# Reshaping a nanobody against a Rap1a immunity protein

The starting design was a 112-residue nanobody, and modelling found no settled way for it to sit on its target, a Rap1a immunity protein domain-containing protein from Rhodobacterales. All structures and effects on binding described here were computed, and none was measured.

Target: MRKFTLLAALSLALTAGTADARKTYSGTEAAALRCAAILSVVPTAASKVGLISQKDVSLFHLMSGLILTKYVSGNERQKANAFKTVTQRYSSQEHVRDFQTKAKTCLRQFPI

Starting nanobody: EVQLVESGGGLVQAGGSLRLSCVASGIDSDLAAVAWYRQPPGNERDWVATIIQTRTIYADSVKGRFTVSRDNAKNTLYLQMNSLEPEDTATYYCWDIFDSIWGQGTLVTVSS

Predicted structure:
């Protein structure tokens, strides 16, 4: 007779890996993630200090979201985790520098 | 290094139409993200419309009457203004969002 009740507690522990929405991105998708991050984070910070309007921030957020939708694979949780990781990986100064030097290139590489 | 020049302003009767041009010149001058603003006499600058790549958004006061288009071969952005009203009287500016560069403006006067 088979033992079905003994493994129930262990199966809960074994399913924890499938709840992890982490996904590693490389190449073009990593570049798209970086572009989405700088187009979101830098305009948000600039708006808080009055450098750009809320209307402009909304447009940058739209661009960032469209890049994530169109050029980054995975489900919403996987993208949100990766976006957070990319945002946290760089200093504020690195974010600003990348925005100033790369934002136009981002729109050329990832048309929306 | 990038320069923007607006043109096409003038005097027009209420209900009339004008087409404004914004021409970019200089090294790495493209019009990937550009906004149109206007400044009525004696007032603050107001946002009119923005284009990022192929996507456009308009202020409520001009939606349905104004249209932004682009000619990449001429590195030119257009603002087609139809059904003009006296309250559209202003100096119109194009603004390159990424380079933070303004044109010199072109005056539009709408008479009743």
């Amino acid at each position: 007779m088979r033992k079905f009740t003994l493994l129930a507690a262990l199966s809960l522990a074994l399913t924890a890996g499938t709840a992890d929405a982490r996904k590693t991105y490389s190449g073009t998708e990593a570049a798209a993630l970086r572009c989405a991050a700088i187009l979101s984070v830098v305009p948000t910070a600039a708006s808080k200090v009055g450098l750009i309007s809320q209307k402009d921030v909304s447009l940058f957020h739209l661009m960032s979201g469209l890049i994530l939708t169109k050029y980054v694979s995975g489900n919403e949780r996987q993208k949100a985790n990766a976006f957070k990781t990319v945002t946290q990986r760089y200093s504020s100064q690195e974010h600003v520098r990348d925005f100033q030097t790369k934002a136009k290139t981002c729109l050329r590489q990832f048309p929306i | 290094e990038v320069q923007l020049v607006e043109s096409g302003g003038g005097l027009v009767q209420a209900g009339g139409s004008l087409r404004l041009s914004c021409v970019a010149s200089g090294i790495d001058s493209d019009l990937a993200a550009v906004a149109w603003y206007r400044q009525p006499p004696g007032n603050e600058r107001d946002w009119v419309a923005t284009i990022i790549q192929t996507r456009t958004i308009y202020a409520d006061s001009v939606k349905g009457r104004f249209t932004v288009s682009r000619d990449n071969a001429k590195n030119t952005l257009y603002l087609q203004m139809n059904s003009l009203e006296p309250e559209d009287t202003a100096t119109y500016y194009c603004w390159d969002i990424f380079d933070s560069i303004w044109g010199q403006g072109t005056l539009v006067t709408v008479s009743s």

Residues are numbered sequentially along each chain, without an antibody numbering scheme. Every swap was made in the nanobody, on the running best.

## CDR2 and the neighbouring loops

Round 1 made Thr54Arg + Ile57Thr in CDR2, where the unsettled pose left no contacts to assign. Computed binding went up, and the pair became the running best. Arg54 hydrogen-bonded to the backbone of the target's last residue, Ile112, while Thr57 lay against target Lys55 and hydrogen-bonded to target Asp56. Either polar anchor may have helped fix the pose.

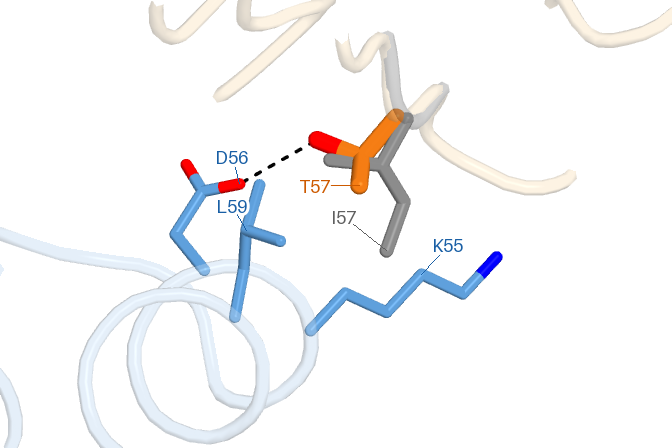
Ile57Thr near target Lys55, Asp56 and Leu59, with the old binder laid onto the new pose (old side chain gray, new one orange, target residues blue). Here and below, any dashes link polar atoms that lie close in one sampled model; the discussion ignores those that don't recur across predictions.

Round 2 tried Arg55Glu + Ser100Lys. In the nanobody, Arg55 had rested on target Leu59, and Ser100 on target Gln100. Computed binding fell steeply, and no reliable pose remained. An acid beside a leucine, or a lysine near the target's own Lys104, could have been responsible.

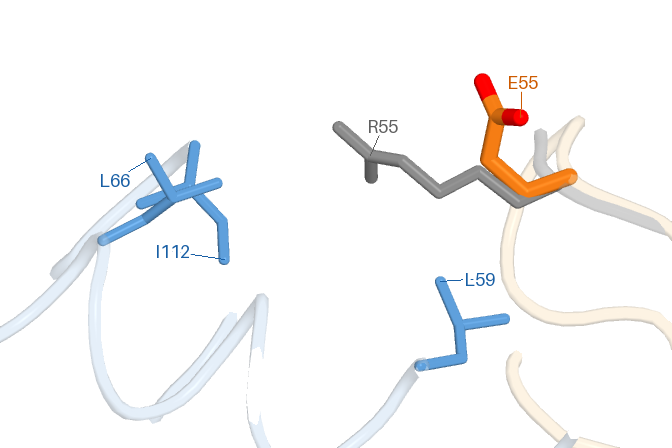
Arg55Glu, laid onto the earlier pose, with target Leu59, Leu66 and Ile112.

In round 3, Asp28Glu lengthened a CDR1 residue that had a backbone hydrogen bond to target Lys104 and a salt bridge to target Arg108. Computed binding held level. Glu28 kept no lasting contact, suggesting that those links contributed little.

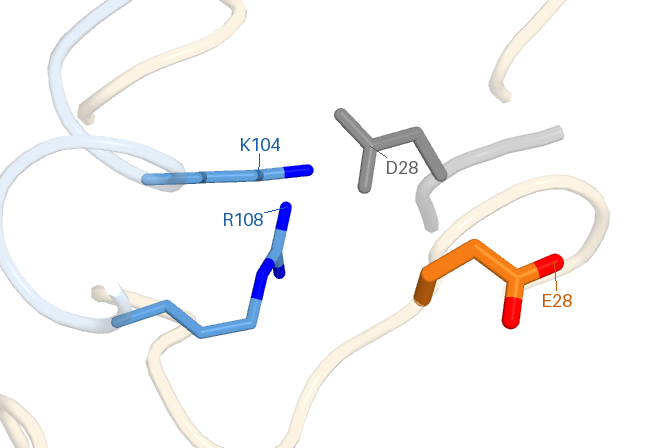
Asp28Glu with target Lys104 and Arg108.

Round 4 combined Ser29Trp + Arg55Ile, replacing a serine that grazed target Lys104 and the arginine on target Leu59. There was little change in computed binding. Trp29 found no steady partner, but Ile55 still covered that leucine, so a nonpolar side chain seemed adequate there. Nanobody Leu31 settled onto target Lys104, Leu107 and Arg108, perhaps offsetting contacts lost by nanobody Asp28, Asp30 and Gln53.

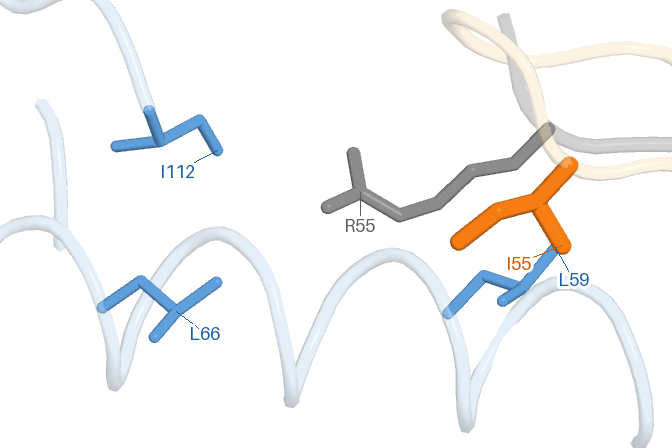
Arg55Ile with target Leu59, Leu66 and Ile112.

## CDR3 and the target's helices

Round 5 introduced Thr57Tyr + Phe98Leu. Thr57 had touched target Lys55 and Asp56, and the nanobody's Phe98 had nestled among target Phe60, Phe99, Ala103, Lys104 and Leu107. Computed binding stayed about the same, although the pose shifted. Tyr57 met target Leu62, while Leu98 reached target Met63 and kept the last three of the ring's partners. Leucine apparently preserved enough greasy contact.

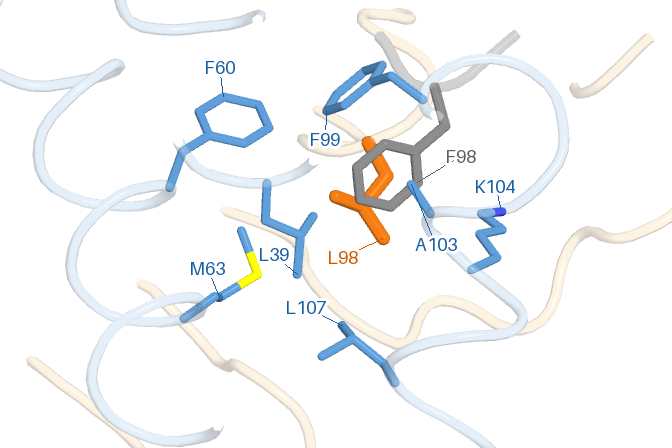
Phe98Leu with target Leu39, Phe60, Met63, Phe99, Ala103, Lys104 and Leu107.

Round 6 changed the same phenylalanine alone, with Phe98Gln. Computed binding dropped sharply, and the pose became uncertain. The likely reason was that a polar amide gives up hydrogen bonds to water on entering a hydrophobic patch and gets little back.

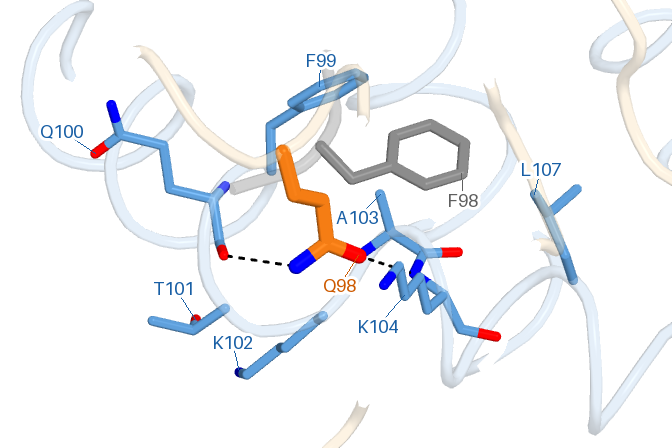
Phe98Gln with the target's stretch from Phe99 to Lys104, and Leu107.

Round 7 paired Tyr58Val + Trp95Ile. Nanobody Tyr58 had made a backbone hydrogen bond to target Lys55, and Trp95 had covered target Leu51 and Ile52. Computed binding went far down, leaving no dependable pose. Loss of the broad tryptophan ring was a plausible cause, though the valine could not be cleared.

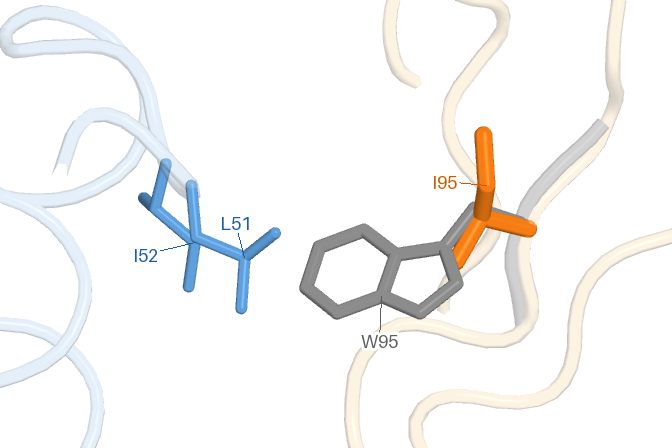
Trp95Ile, laid onto the earlier pose, with target Leu51 and Ile52.

Round 8 tested Asp30Ser + Phe98His. The aspartate had formed salt bridges with target Lys104 and Arg108, and the phenylalanine had occupied its hydrophobic patch. A large fall in computed binding followed, with no settled pose. Histidine's smaller, polar ring probably suited the patch poorly, although the lost charge may also have mattered.

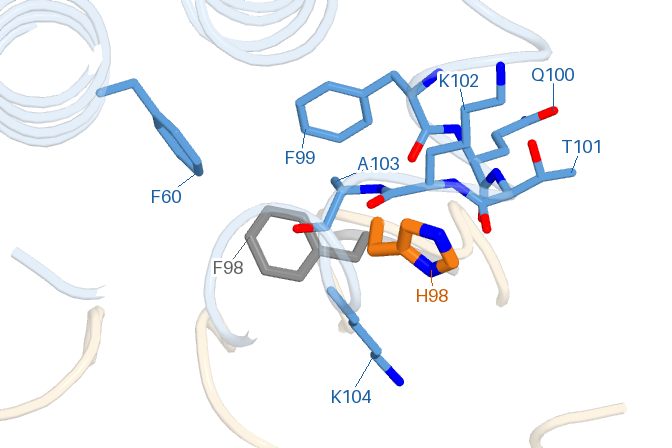
Phe98His with target Phe60 and the stretch from Phe99 to Lys104.

## The target's C-terminal end and the Lys55 side

Round 9 made Gln53Arg, at a CDR2 residue that had leaned on target Leu107. Computed binding rose sharply, giving a new running best. Arg53 kept that packing and added a hydrogen bond to the leucine's backbone, probably because its long arm could reach a carbonyl near the helix end. Nanobody Leu31 gained contact with target Lys104, while nanobody Asp28 and Asp30 lost their salt bridges to target Arg108.

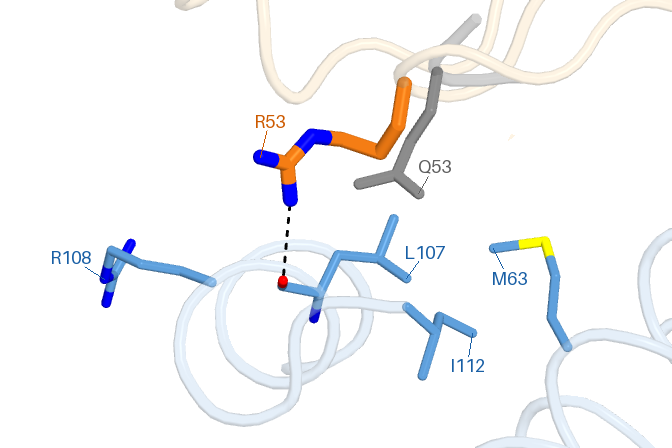
Gln53Arg with target Met63, Leu107, Arg108 and Ile112.

Round 10 brought Arg55Tyr + Asp99Ala. Nanobody Arg55 by then touched target Leu59 and hydrogen-bonded to the backbone of target Ile112, while Asp99 paired with target Lys104. Computed binding went up, and both swaps were kept. Tyr55 preserved the arginine's contacts and also packed against target Ile112, to which nanobody Arg54 bonded again. Ala99 had no steady contact, so the ring was the likelier, though unproven, source of the gain.

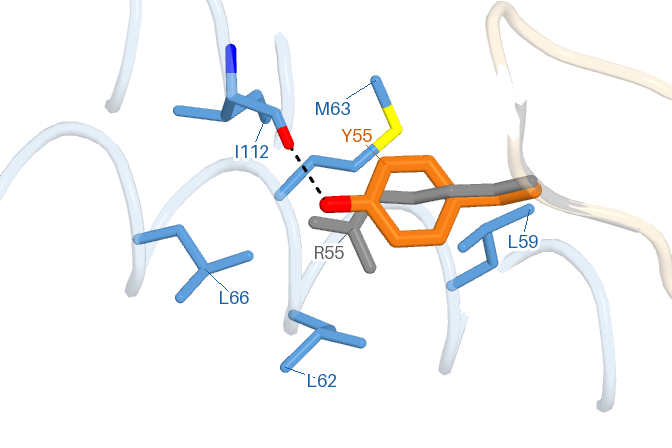
Arg55Tyr with target Leu59, Leu62, Met63, Leu66 and Ile112.

Round 11 applied Tyr58Leu + Phe98Arg to the residue bonded through its backbone to target Lys55 and the ring beside target Phe60 and Phe99. Computed binding plunged, and the model could not place the nanobody reliably. A positive charge in a greasy patch bordered by target Lys104 was the more obvious suspect.

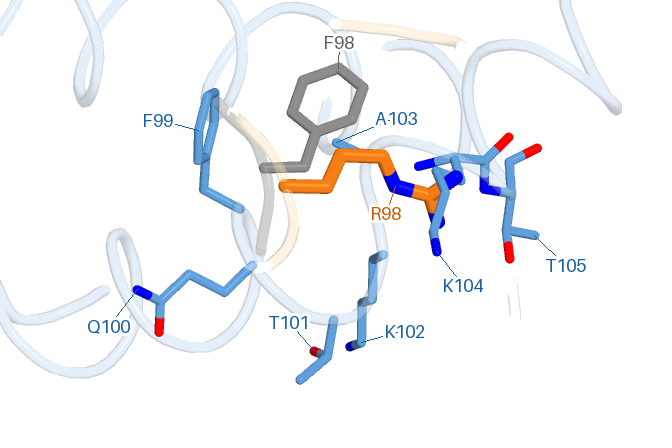
Phe98Arg, laid onto the earlier pose, with the target's stretch from Phe99 to Thr105.

Round 12 made Ser29Ala + Tyr58Asp. The serine had no lasting contact, and the tyrosine had its backbone bond to target Lys55. Computed binding increased, and this became the running best. Asp58 kept the bond, Ala29 stayed free, and nanobody Ile27 came to rest on target Lys104. An acid near target Lys55 might have helped, but the contacts did not clearly explain the gain.

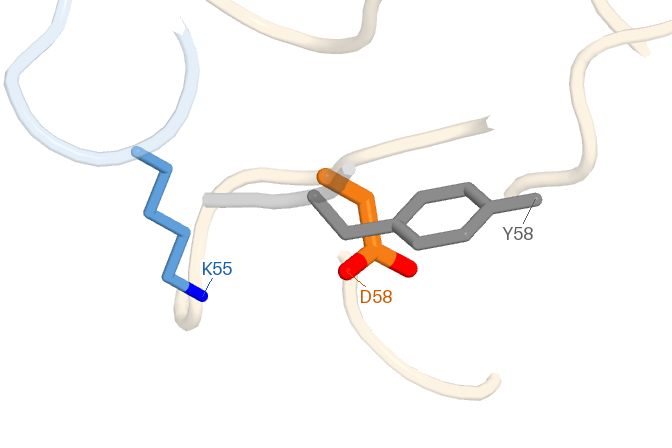
Tyr58Asp with target Lys55.

## The middle of the interface

In round 13, Ala32Pro + Phe98Ile replaced a CDR1 alanine with no steady partner and the CDR3 ring, which now also reached target Leu39. Computed binding went down. Ile98 touched target Phe99, Gln100, Ala103 and Lys104 but missed Leu39, Phe60 and Leu107. Pro32 met target Lys104 and Leu107, while nanobody Ile27 and Leu31 lost packing there. Either a less completely filled patch or a rearranged CDR1 could account for the decline.

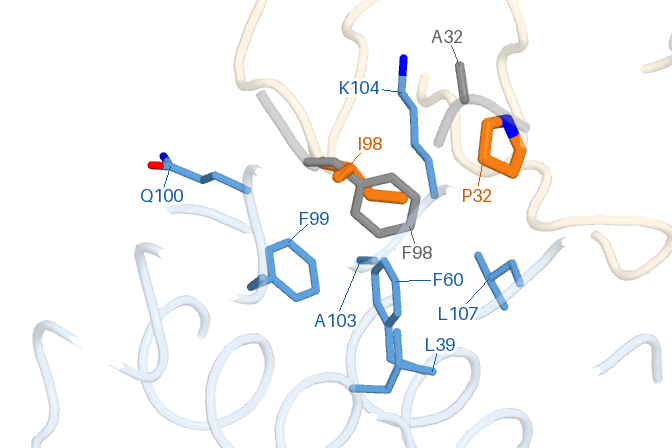
Phe98Ile and Ala32Pro with target Leu39, Phe60, Phe99, Gln100, Ala103, Lys104 and Leu107.

Round 14, Tyr55Thr + Phe98Asn, exchanged two nanobody rings, one on target Leu59 and Ile112 and the other in the patch around target Phe60. Computed binding fell a long way, and no credible pose emerged. Both replacements were small and polar, and presumably could not cover these nonpolar surfaces.

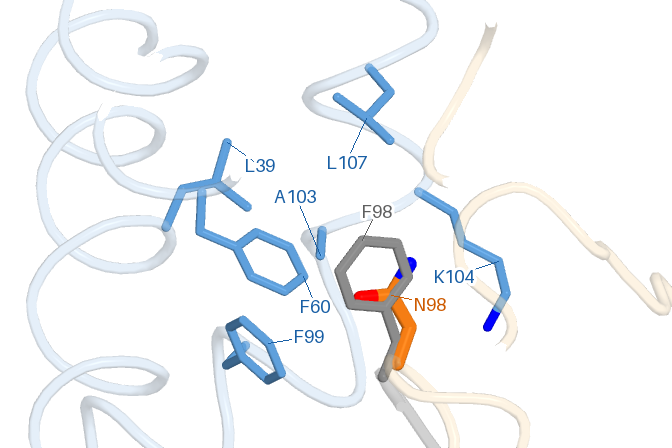
Phe98Asn, laid onto the earlier pose, with target Leu39, Phe60, Phe99, Ala103, Lys104 and Leu107.

Round 15 made Thr50Ala, at a CDR2 residue that had both packed against target Asp56 and hydrogen-bonded to it. The drop in computed binding was large. Ala50 only brushed the aspartate, and nanobody Tyr55 lost its packing on target Ile112. The threonine had probably both satisfied the carboxylate and helped position the loop.

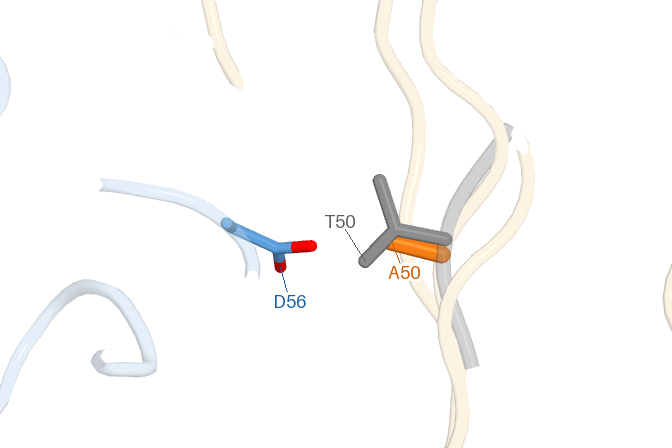
Thr50Ala with target Asp56.

Round 16 tried Ile97Glu in CDR3, where the isoleucine had lain against target Phe60 and Phe99. Computed binding was essentially unchanged, so the swap was not kept. Glu97 touched target Ile52 and sat near the like charge of target Asp56, which lost its hydrogen bond from nanobody Trp47. New hydrogen bonds from nanobody Trp95 to the backbone of target Leu51, and from nanobody Ser100 to target Gln100, may have compensated.

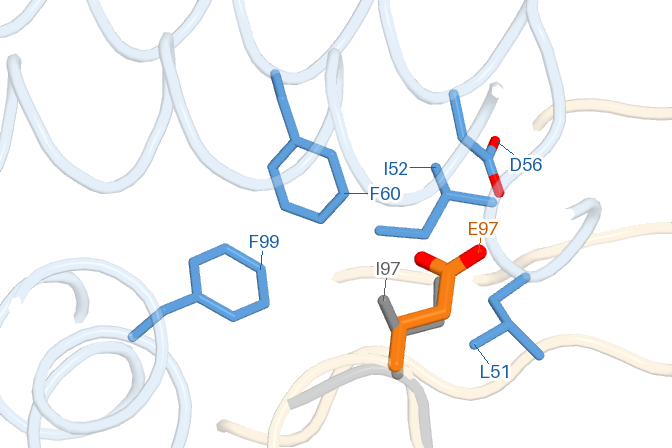
Ile97Glu with target Leu51, Ile52, Asp56, Phe60 and Phe99.

## What the target wants

The best design overall came from round 12 and carried Ser29Ala + Gln53Arg + Thr54Arg + Arg55Tyr + Ile57Thr + Tyr58Asp + Asp99Ala. Its computed binding was far above the start's, and its interface was predicted with confidence.

Final nanobody: EVQLVESGGGLVQAGGSLRLSCVASGIDADLAAVAWYRQPPGNERDWVATIIRRYTTDADSVKGRFTVSRDNAKNTLYLQMNSLEPEDTATYYCWDIFASIWGQGTLVTVSS

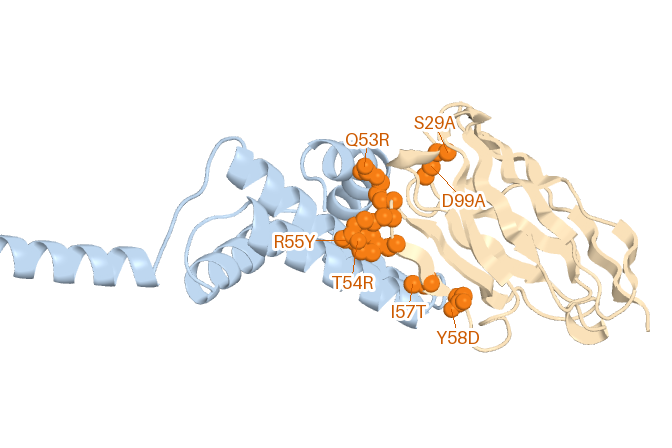
The whole final complex, with the target pale blue, the binder pale orange and side chains that differ from the start as orange spheres.

The predictions favored a large hydrophobic side chain at nanobody position 98, with phenylalanine spanning target Leu39, Phe60, Phe99, Ala103, Lys104 and Leu107. Leucine was tolerated in one pairing, but every variant with a polar or charged residue there lost its pose. Nanobody Trp95 and Ile52 supplied further nonpolar cover, although neither was tested alone.

In CDR2, the predictions favored Thr50 as a hydrogen-bond donor to target Asp56, supported by nanobody Thr57 and Trp47, and Arg53 reaching the backbone of target Leu107. Nanobody Arg54 and Tyr55 held the target's terminal Ile112, and Asp58 sat by target Lys55, though each arrived as part of a pair.

Salt bridges from CDR1 and CDR3 to target Lys104 and Arg108 appeared dispensable, and nanobody positions 28, 29 and 97 tolerated change. The predictions argued most clearly against putting polarity at nanobody position 98 or trimming Thr50 to alanine.